Client: My target is an AAA family ATPase from Campylobacter helveticus, though the sequence may be only one domain of it. I also have a two-helix minibinder of 70 residues to start from.
Target sequence: MIFIIGGESHTGKSLLAQNLLRKTSFPYLSLDLIKMGFVKLKNPPFKVDEDEKIANFFAPFLNNFIQSALENQQNYIIEGVYLRPKKLQKWLKNDECKILFFYFFLRRILNKIMR
Starting binder sequence: PELTEEEYRELARYFARNVRVAVPLIRDSGIEPTREEIREQARRFVSDFLPELSSEQVERIVELVMERLA

Structure prediction before any mutation:
């Protein structure tokens, strides 16, 4: 089972992902952390602020990662802002993938937190 | 692109399956989502994942998603 958690920044997406982590205890894959791992290499494939280049780099990597994880019956939570819907279309049909994109429920969550 | 009625129902099934998982997570944060909030989430989700569809086609899928969640 793979959970793919995306959507807009500033939406409390990470809070909902943490709720899922608490419920499942699945390994949590933060794309922000993986990005920083690449940026700190001797010859990085992208700079830290090249959002589209980062997303394009991650797309084939994530599709191969998800395919391999499912073939090995592994569980993951994958969360980040470099997830592009067009590049994830094929996973909509897979019963072992759950795609969770958040857009506006998070304004009410953010207001609750900010109080 | 043209879609058959069966294709509309199939797509709605895939999207509803994912939306149905998201609602309990939102509740666990202490917020009960309204039906209108769920519909808008589903609309943006369908539109983002199927950018080739018209607004009319998206709304038709969203209506079927909301029926499956009822």
């Amino acid at each position: 089972m793979i959970f793919i958690i995306g959507g807009e920044s500033h939406t409390g997406k990470s809070l909902l992902a943490q709720n899922l982590l608490r419920k499942t205890s699945f390994p949590y894959l933060s794309l922000d952390l993986i990005k920083m791992g690449f940026v700190k290499l001797k010859n990085p494939p992208f700079k830290v602020d090249e959002d589209e280049k980062i997303a394009n780099f991650f797309a084939p990597f994530l599709n191969n990662f998800i395919q391999s994880a499912l073939e090995n019956q592994q569980n993951y939570i994958i969360e980040g802002v470099y997830l592009r819907p067009k590049k994830l279309q094929k996973w909509l049909k897979n019963d072992e993938c759950k795609i969770l994109f958040f857009y506006f429920f998070l304004r009410r969550i953010l207001n609750k937190i900010m109080r | 692109p043209e879609l058959t009625e069966e294709e509309y129902r199939e797509l709605a099934r895939y999207f509803a399956r994912n939306v149905r998982v998201a609602v309990p997570l939102i509740r666990d944060s202490g917020i009960e989502p309204t039906r209108e909030e769920i519909r808008e989430q589903a609309r943006r989700f369908v539109s983002d994942f199927l950018p080739e569809l018209s607004s009319e086609q998206v709304e038709r899928i969203v209506e079927l998603v909301m029926e499956r969640l009822a």
What does the binding site look like?

Consultant: It is a mostly greasy surface with a positively charged rim. On the target, the strand from Cys97 to Phe102 runs through the middle, with Phe3 nearby. Around it lie Leu16 and Leu20, Pro85 and Leu92, and the stretch from Tyr103 to Ile109. Lys23, Lys93, Lys98, Arg108 and Lys112 supply positive charge. The binder's helix 1 faces Leu92 and the strand, while helix 2 covers Pro85, Ile99 and Tyr103 to Phe105. Everything I tell you about structures and outcomes is computed from models of the interface, not measured, so real binding remains unknown.

Client: Take E36T + F49E, both on helix 2. In which direction does the pair shift affinity for the target?

Consultant: Downward, and by a large margin: predicted affinity falls well below that of the starting design, which stays the working design. There, binder Phe49 rests against target Pro85, Leu88, Leu92, Ile99 and Phe101, and its backbone hydrogen-bonds to Gln89. Binder Glu36 has no steady contact. With both substitutions, the model finds no placement it can trust, so there are no new contacts to read. A likely reason is that Glu49 would put a charge among greasy residues.

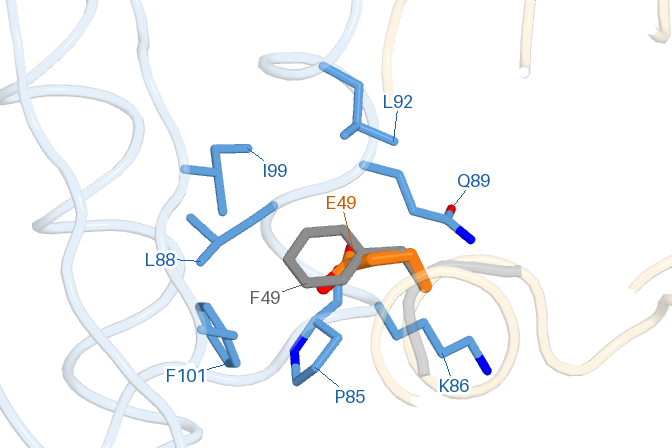
F49E laid onto the earlier design's pose, with target Pro85, Lys86, Leu88, Gln89, Leu92, Ile99 and Phe101 in blue, the old side chain gray and the new one orange. Throughout, dashed lines are the polar contacts of just the one model drawn; some don't hold up in repeat predictions, and the text doesn't count them.

Client: Next is N18D + F49M, one substitution on each helix. Is complex formation favoured or disfavoured?

Consultant: Favoured, by prediction, and this becomes the working design. Asp18 keeps the side-chain hydrogen bond that Asn18 makes to the backbone of target Ile99, and also touches Lys98. Met49 stays against Pro85, Leu92 and Ile99 and keeps its backbone bond to Gln89, but gives up Leu88 and Phe101. Elsewhere, binder Glu10 gains a salt bridge with target Lys93. An acid beside Lys98 probably suits the local charge, though the two substitutions are not separated.

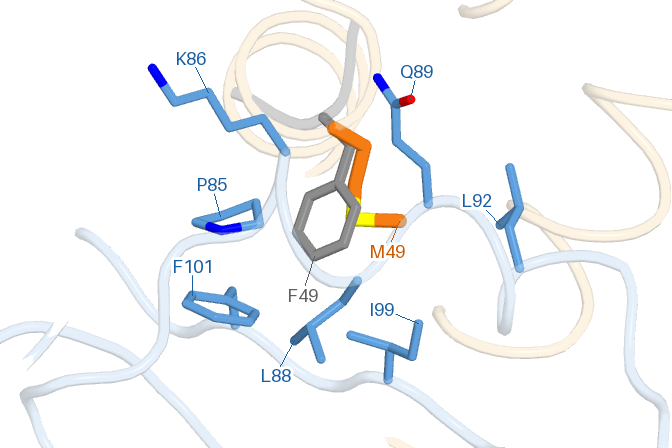
F49M, with target Pro85, Lys86, Leu88, Gln89, Leu92, Ile99 and Phe101 drawn.

Client: Would E10D + L25M, both on helix 1, help or hurt the interaction?

Consultant: Hurt, and badly, according to the prediction; the working design stands. Asp10 loses Glu10's contact and salt bridge with target Lys93. Met25 leaves Asn19, including a backbone hydrogen bond, but keeps Leu20 and adds Leu16, Leu100 and Phe102. Binder Arg17 and Asp18 also lose hydrogen bonds to the target backbone at Cys97 and Ile99. Those losses point the same way as the outcome, but the contacts do not fully explain so large a drop.

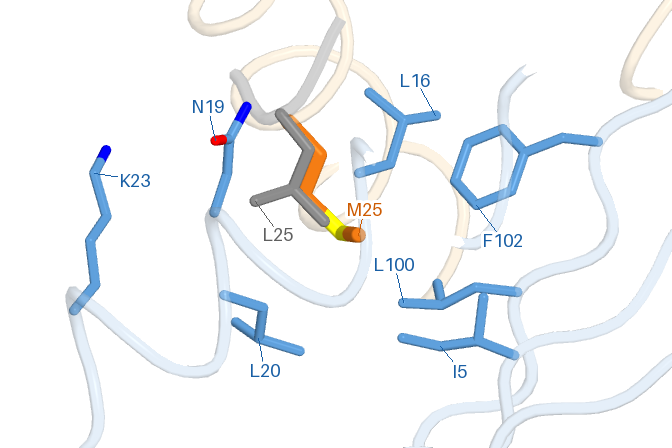
L25M, with target Ile5, Leu16, Asn19, Leu20, Lys23, Leu100 and Phe102 drawn.

Client: Now A22F + L25Y on helix 1, D48K on helix 2 and P51W in the loop after it. Might this design be expected to bind more poorly?

Consultant: Yes, much poorer binding is predicted, and the working design is kept. In it, binder Ala22 touches target Phe102, Leu25 sits on Asn19 and Leu20, and Pro51 meets Lys86. Asp48 lies against Pro85 and Tyr103, hydrogen-bonds to Tyr103 and pairs backbone to backbone with Lys86. The new design has no trustworthy placement. Lys48 would bring positive charge close to Lys86, which may contribute, but four substitutions came together.

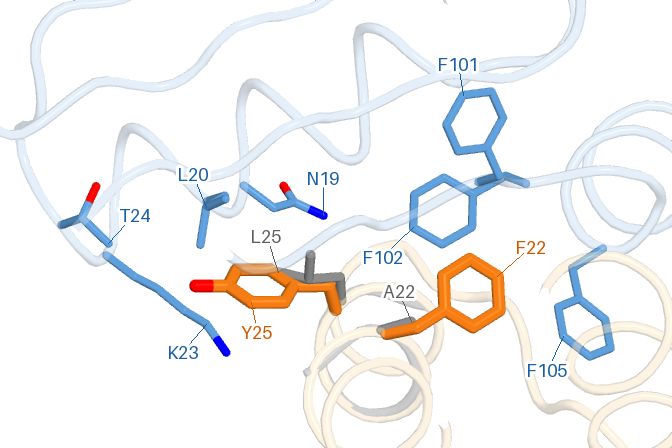
L25Y and A22F laid onto the earlier design's pose, with target Asn19, Leu20, Lys23, Thr24, Phe101, Phe102 and Phe105 drawn.

Client: What about E10A + P24R on helix 1 with E37A + E40K on helix 2? Which way does affinity move?

Consultant: Sharply downward in the prediction, so nothing is carried forward. In the working design, binder Glu10 pairs with target Lys93, and Glu37 pairs with Arg108 while lying against Phe104 and Phe105. Glu40 covers Phe104, and Pro24 only grazes Lys23. Again the model gives no reliable placement. Losing Glu37's charge opposite Arg108 may be part of the cost, but no single substitution can be blamed.

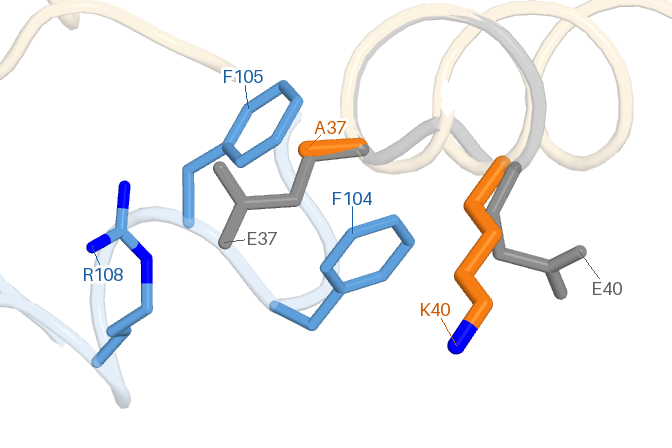
E37A and E40K laid onto the earlier design's pose, with target Phe104, Phe105 and Arg108 drawn.

Client: Is complex formation favoured or disfavoured by L11E + L50N, the first on helix 1 and the second in the loop after helix 2?

Consultant: Neither; predicted formation is about the same, and the working design is unchanged. Leu11 has only slight contact with target Leu92 and Lys93, whereas Glu11 forms a salt bridge with Lys93. At the same time, binder Glu10 loses its own contact with that lysine, and Asn50 loosens from Gln89. One acid seems to replace another at Lys93, which may be why little changes.

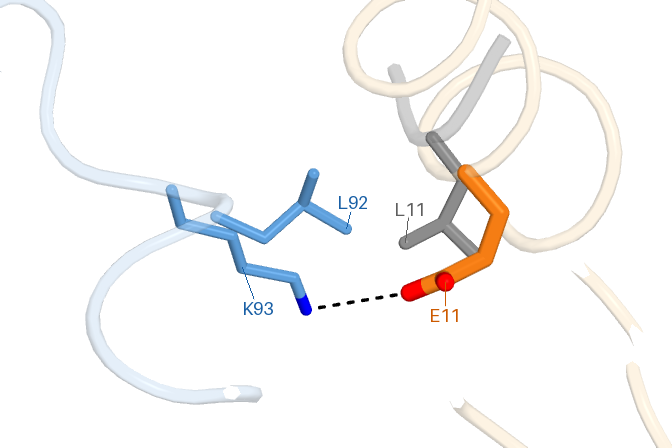
L11E, with target Leu92 and Lys93 drawn.

Client: Would V21I + A22L, neighbours on helix 1, help or hurt?

Consultant: Help, by prediction, and the pair enters the working design. Ile21 keeps Val21's contacts with target Phe3, Lys98 and Leu100. Leu22 rests on Leu100, where Ala22 had touched Phe102. Larger greasy side chains probably suit this part of the strand, though the pair does not show which one matters more.

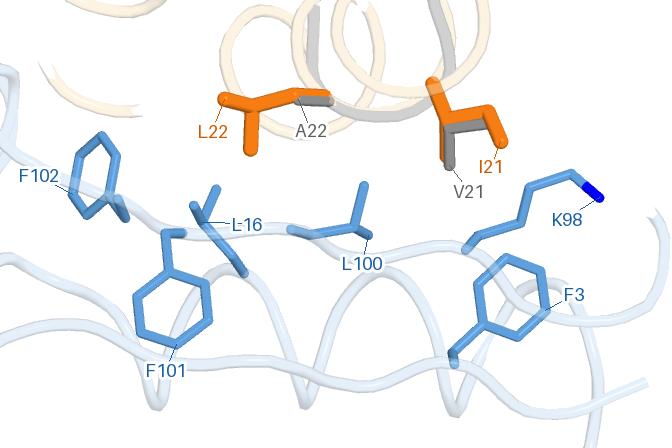
V21I and A22L, with target Phe3, Leu16, Lys98, Leu100, Phe101 and Phe102 drawn.

Client: Consider Y14L on helix 1, I31L in the loop between helices, and Q41N + M49F on helix 2. Is poorer binding expected?

Consultant: Yes, plainly poorer binding is predicted, and the working design stays. Leu14 keeps target Lys93 but loses Leu92. Leu31 keeps Ile109 but leaves Arg108 and Lys112. Asn41 retains its side-chain hydrogen bonds to the backbone of Phe101 and Tyr103. Phe49 regains Leu88 and Phe101 yet loses Leu92, and binder Glu10 lets go of Lys93. The thinner cover over Leu92 may matter, but the four substitutions cannot be told apart.

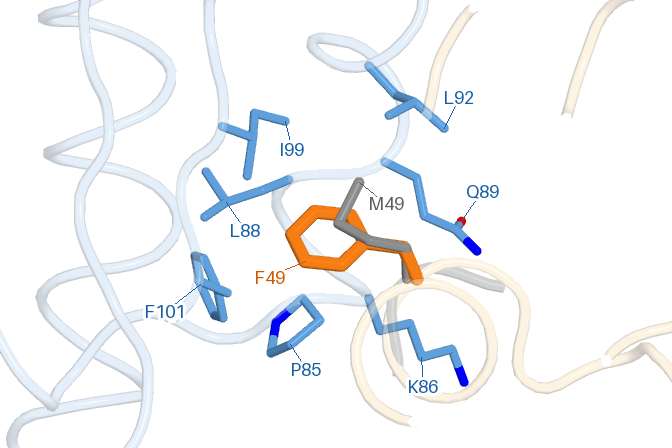
M49F, with target Pro85, Lys86, Leu88, Gln89, Leu92, Ile99 and Phe101 drawn.

Client: In which direction do E10K + I26A on helix 1, P33M in the loop and R44K on helix 2 shift affinity?

Consultant: In neither direction; predicted affinity is about level, and the working design is retained. Lys10 has no steady contact, as might be expected opposite target Lys93. Ala26 gives up Phe102 and Phe105 for a slight touch on Leu16, and Met33 loses Phe105. Lys44 keeps Tyr103 but not Phe104. Binder Leu25 gains Leu16 and Lys23. The contacts do not show why so many losses cost so little.

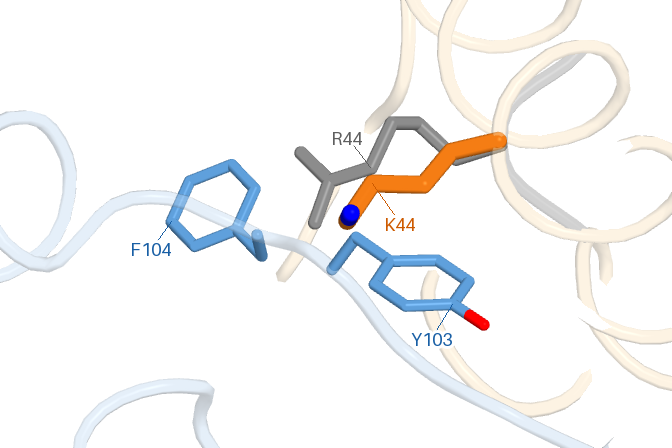
R44K, with target Tyr103 and Phe104 drawn.

Client: Is complex formation favoured by Y14V + R17H on helix 1 and Q41F + F45H on helix 2?

Consultant: Disfavoured, by a plain margin in the prediction, so the working design holds. Binder Arg17 hydrogen-bonds to the target backbone at Leu92, Asn94 and Cys97 and pairs with Asp95; His17 keeps only its contact with Lys98. Phe41 still covers Tyr103 and Phe105 but loses Gln41's hydrogen bonds to the backbone of Phe101 and Tyr103. His45 bonds to the backbone of Ile99 and to Tyr103, while Val14 keeps Tyr14's neighbours. The lost polar contacts at 17 and 41 are the likeliest cost.

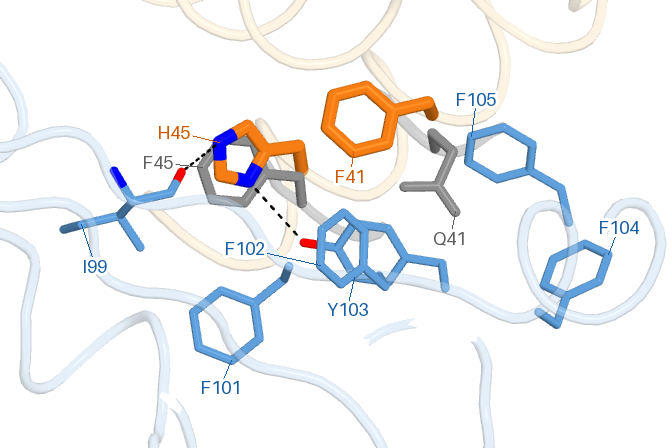
Q41F and F45H, with target Ile99, Phe101, Phe102, Tyr103, Phe104 and Phe105 drawn.

Client: Would E10R + L22T + P24T on helix 1, with L50I in the final loop, help or hurt?

Consultant: Neither, really; the prediction is about even, and the working design does not change. Arg10 loses target Lys93, and Thr22 touches Phe102 instead of Leu100. Thr24 has no steady contact, and Ile50 only brushes Gln89. Binder Leu25 loses Asn19, and Gln41 loses one backbone bond, at Tyr103, while Asp28 gains contact with Lys23. Nothing in these contacts clearly explains the even result.

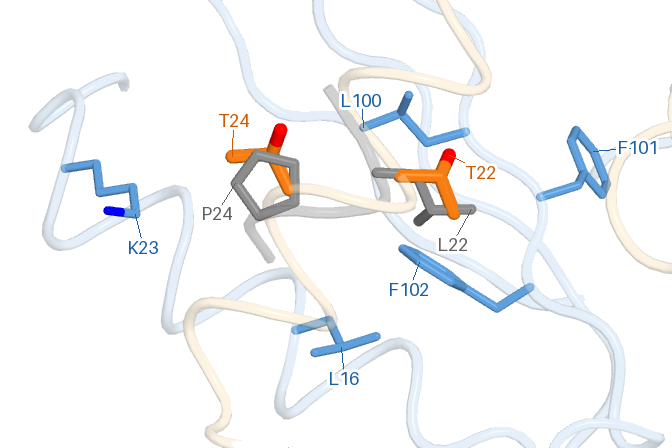
L22T and P24T, with target Leu16, Lys23, Leu100, Phe101 and Phe102 drawn.

Client: Might Q41M + F45K, both on helix 2, be expected to bind more poorly?

Consultant: Yes, poorer binding is predicted, and the working design remains. Met41 loses both of Gln41's hydrogen bonds to the target backbone and keeps only a faint touch on Tyr103. Lys45 stays near Ile99, bonds to its backbone and reaches Tyr103, but leaves Phe101. Met41 cannot replace Gln41's side-chain hydrogen bonds, which probably contributes.

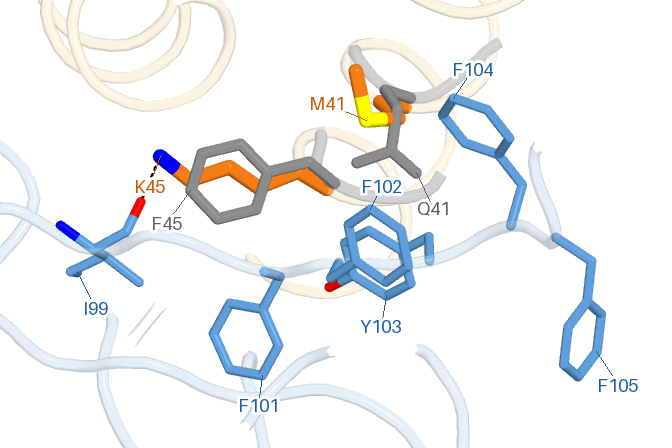
Q41M and F45K, with target Ile99, Phe101, Phe102, Tyr103, Phe104 and Phe105 drawn.

Client: Which way does affinity go with I31L in the loop and Q41N on helix 2?

Consultant: Neither way; predicted affinity is similar, and the working design is kept. Asn41 preserves both hydrogen bonds to the target backbone and its contacts with Tyr103 and Phe105. Leu31 keeps Ile109 and Lys112 but loses Arg108. Asn41 is shorter than Gln41 but still polar, which probably explains why its role survives.

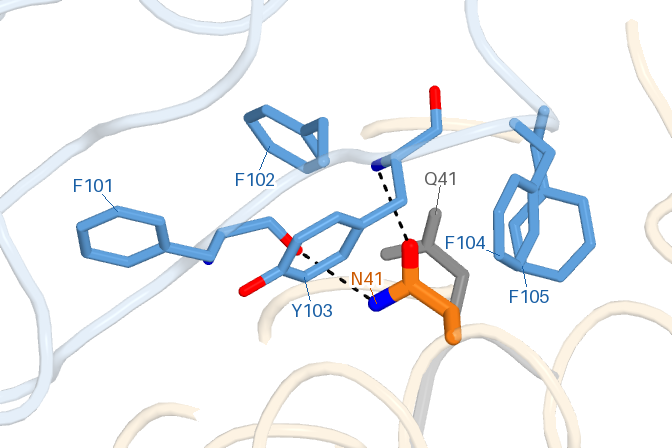
Q41N, with target Phe101, Phe102, Tyr103, Phe104 and Phe105 drawn.

Client: Is complex formation favoured or disfavoured by E10W + L22P, both on helix 1?

Consultant: Strongly disfavoured in the prediction; the working design stands. Its Glu10 pairs with target Lys93 and its Leu22 rests on Leu100, but the new design has no dependable placement. Proline fits poorly inside a helix, so Pro22 may disturb helix 1, though Trp10 arrives with it and could share the blame.

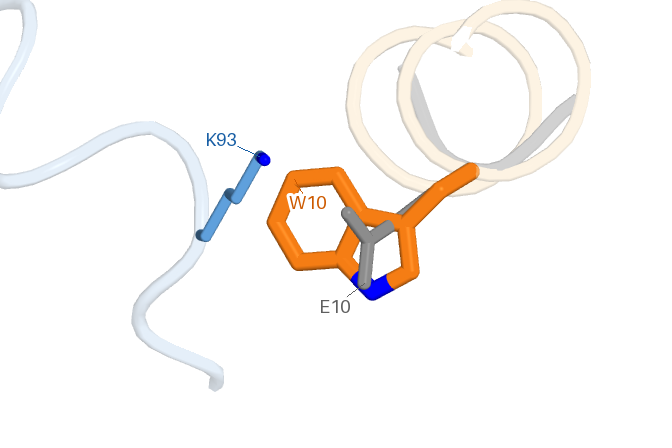
E10W laid onto the earlier design's pose, with target Lys93 drawn.

Client: Would L11A on helix 1, I31L in the loop and I38E + R44G on helix 2 help or hurt?

Consultant: Hurt, by a large predicted margin, so the working design stays. Gly44 retains only a trace of Arg44's contact with target Tyr103 and loses Phe104. Leu31 keeps Ile109 alone, Ala11 loses its slight contacts, and residue 38 has no steady contact before or after. Binder Glu10 and Asp18 also lose packing against Lys93 and Lys98. Glycine's missing side chain may be one cause, but the contacts do not isolate it.

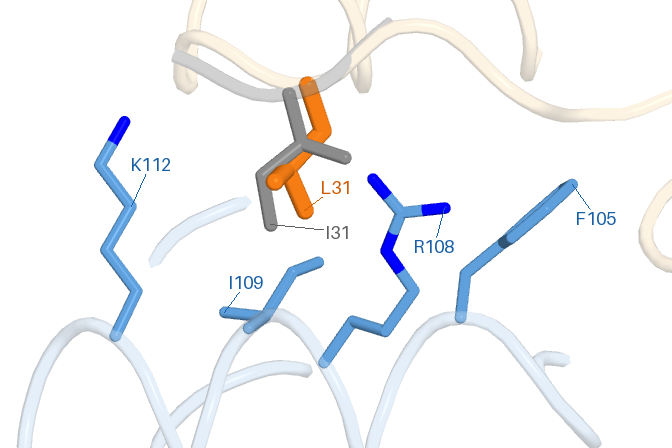
I31L, with target Phe105, Arg108, Ile109 and Lys112 drawn.

Client: Consider L22M on helix 1, Q41N + F45T on helix 2 and L50F in the loop after it. Is poorer binding expected?

Consultant: No; it is predicted to bind better, and it becomes the working design. Met22 touches both target Leu100 and Phe102. Asn41 keeps its two backbone hydrogen bonds and lies against Phe104 and Phe105. Thr45 gives up most of Phe45's contact with Ile99 and Phe101, while Phe50 stays on Gln89 and adds Leu92. The extra greasy contact from Met22 and Phe50 may outweigh what Thr45 loses, but the four are not separated.

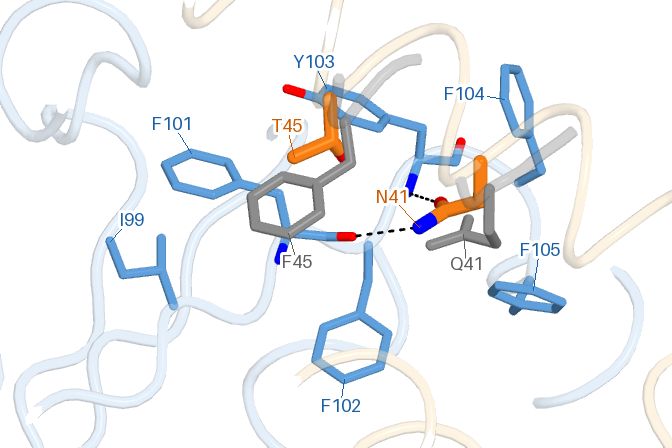
Q41N and F45T, with target Ile99, Phe101, Phe102, Tyr103, Phe104 and Phe105 drawn.

Client: Where does that leave us overall?

Consultant: This last design is the best overall, predicted to be far better than the start. It differs by N18D, V21I, A22M, Q41N, F45T, F49M and L50F.
Final binder sequence: PELTEEEYRELARYFARDVRIMVPLIRDSGIEPTREEIRENARRTVSDMFPELSSEQVERIVELVMERLA

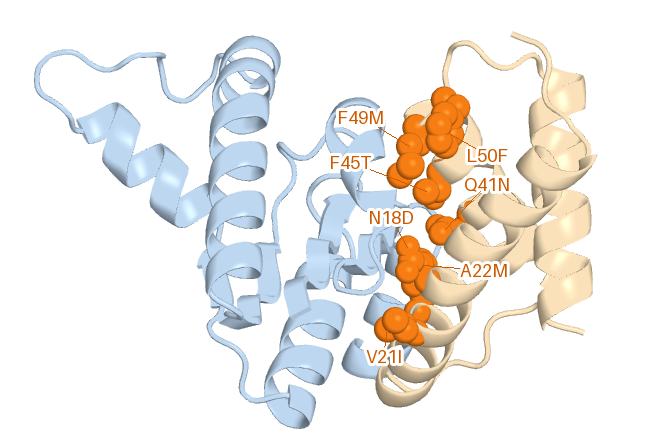
The whole final complex, with the target pale blue, the binder pale orange and the side chains that differ from the start shown as orange spheres.

Client: So what does this target want from a binder?

Consultant: The predictions favor greasy side chains over the target's greasy centre: Ile21 and Met22 against the strand, and Met49 and Phe50 around Leu92. Avoid an acid at 49, and be wary of proline at 22.

They also favor polar side chains that reach the target's backbone: Arg17, Asp18, and Asn or Gln at 41. Both greasy replacements at 41 came with poorer predictions, though never alone. Around the positive rim, acids look sensible at 18, 37 and 48, facing Lys98, Arg108 and the Lys86 region. Glu10 matches Lys93, yet designs with Lys or Arg there held level, so that pairing seems helpful rather than essential.

Keep Tyr14 and a long side chain at 44, since Lys44 was tolerated in company while Gly44 appeared in a much weaker design. Position 45 is less settled: Thr sits in the best design, while His and Lys came with losses. Most substitutions were tested in groups, so treat these as leanings to test one at a time.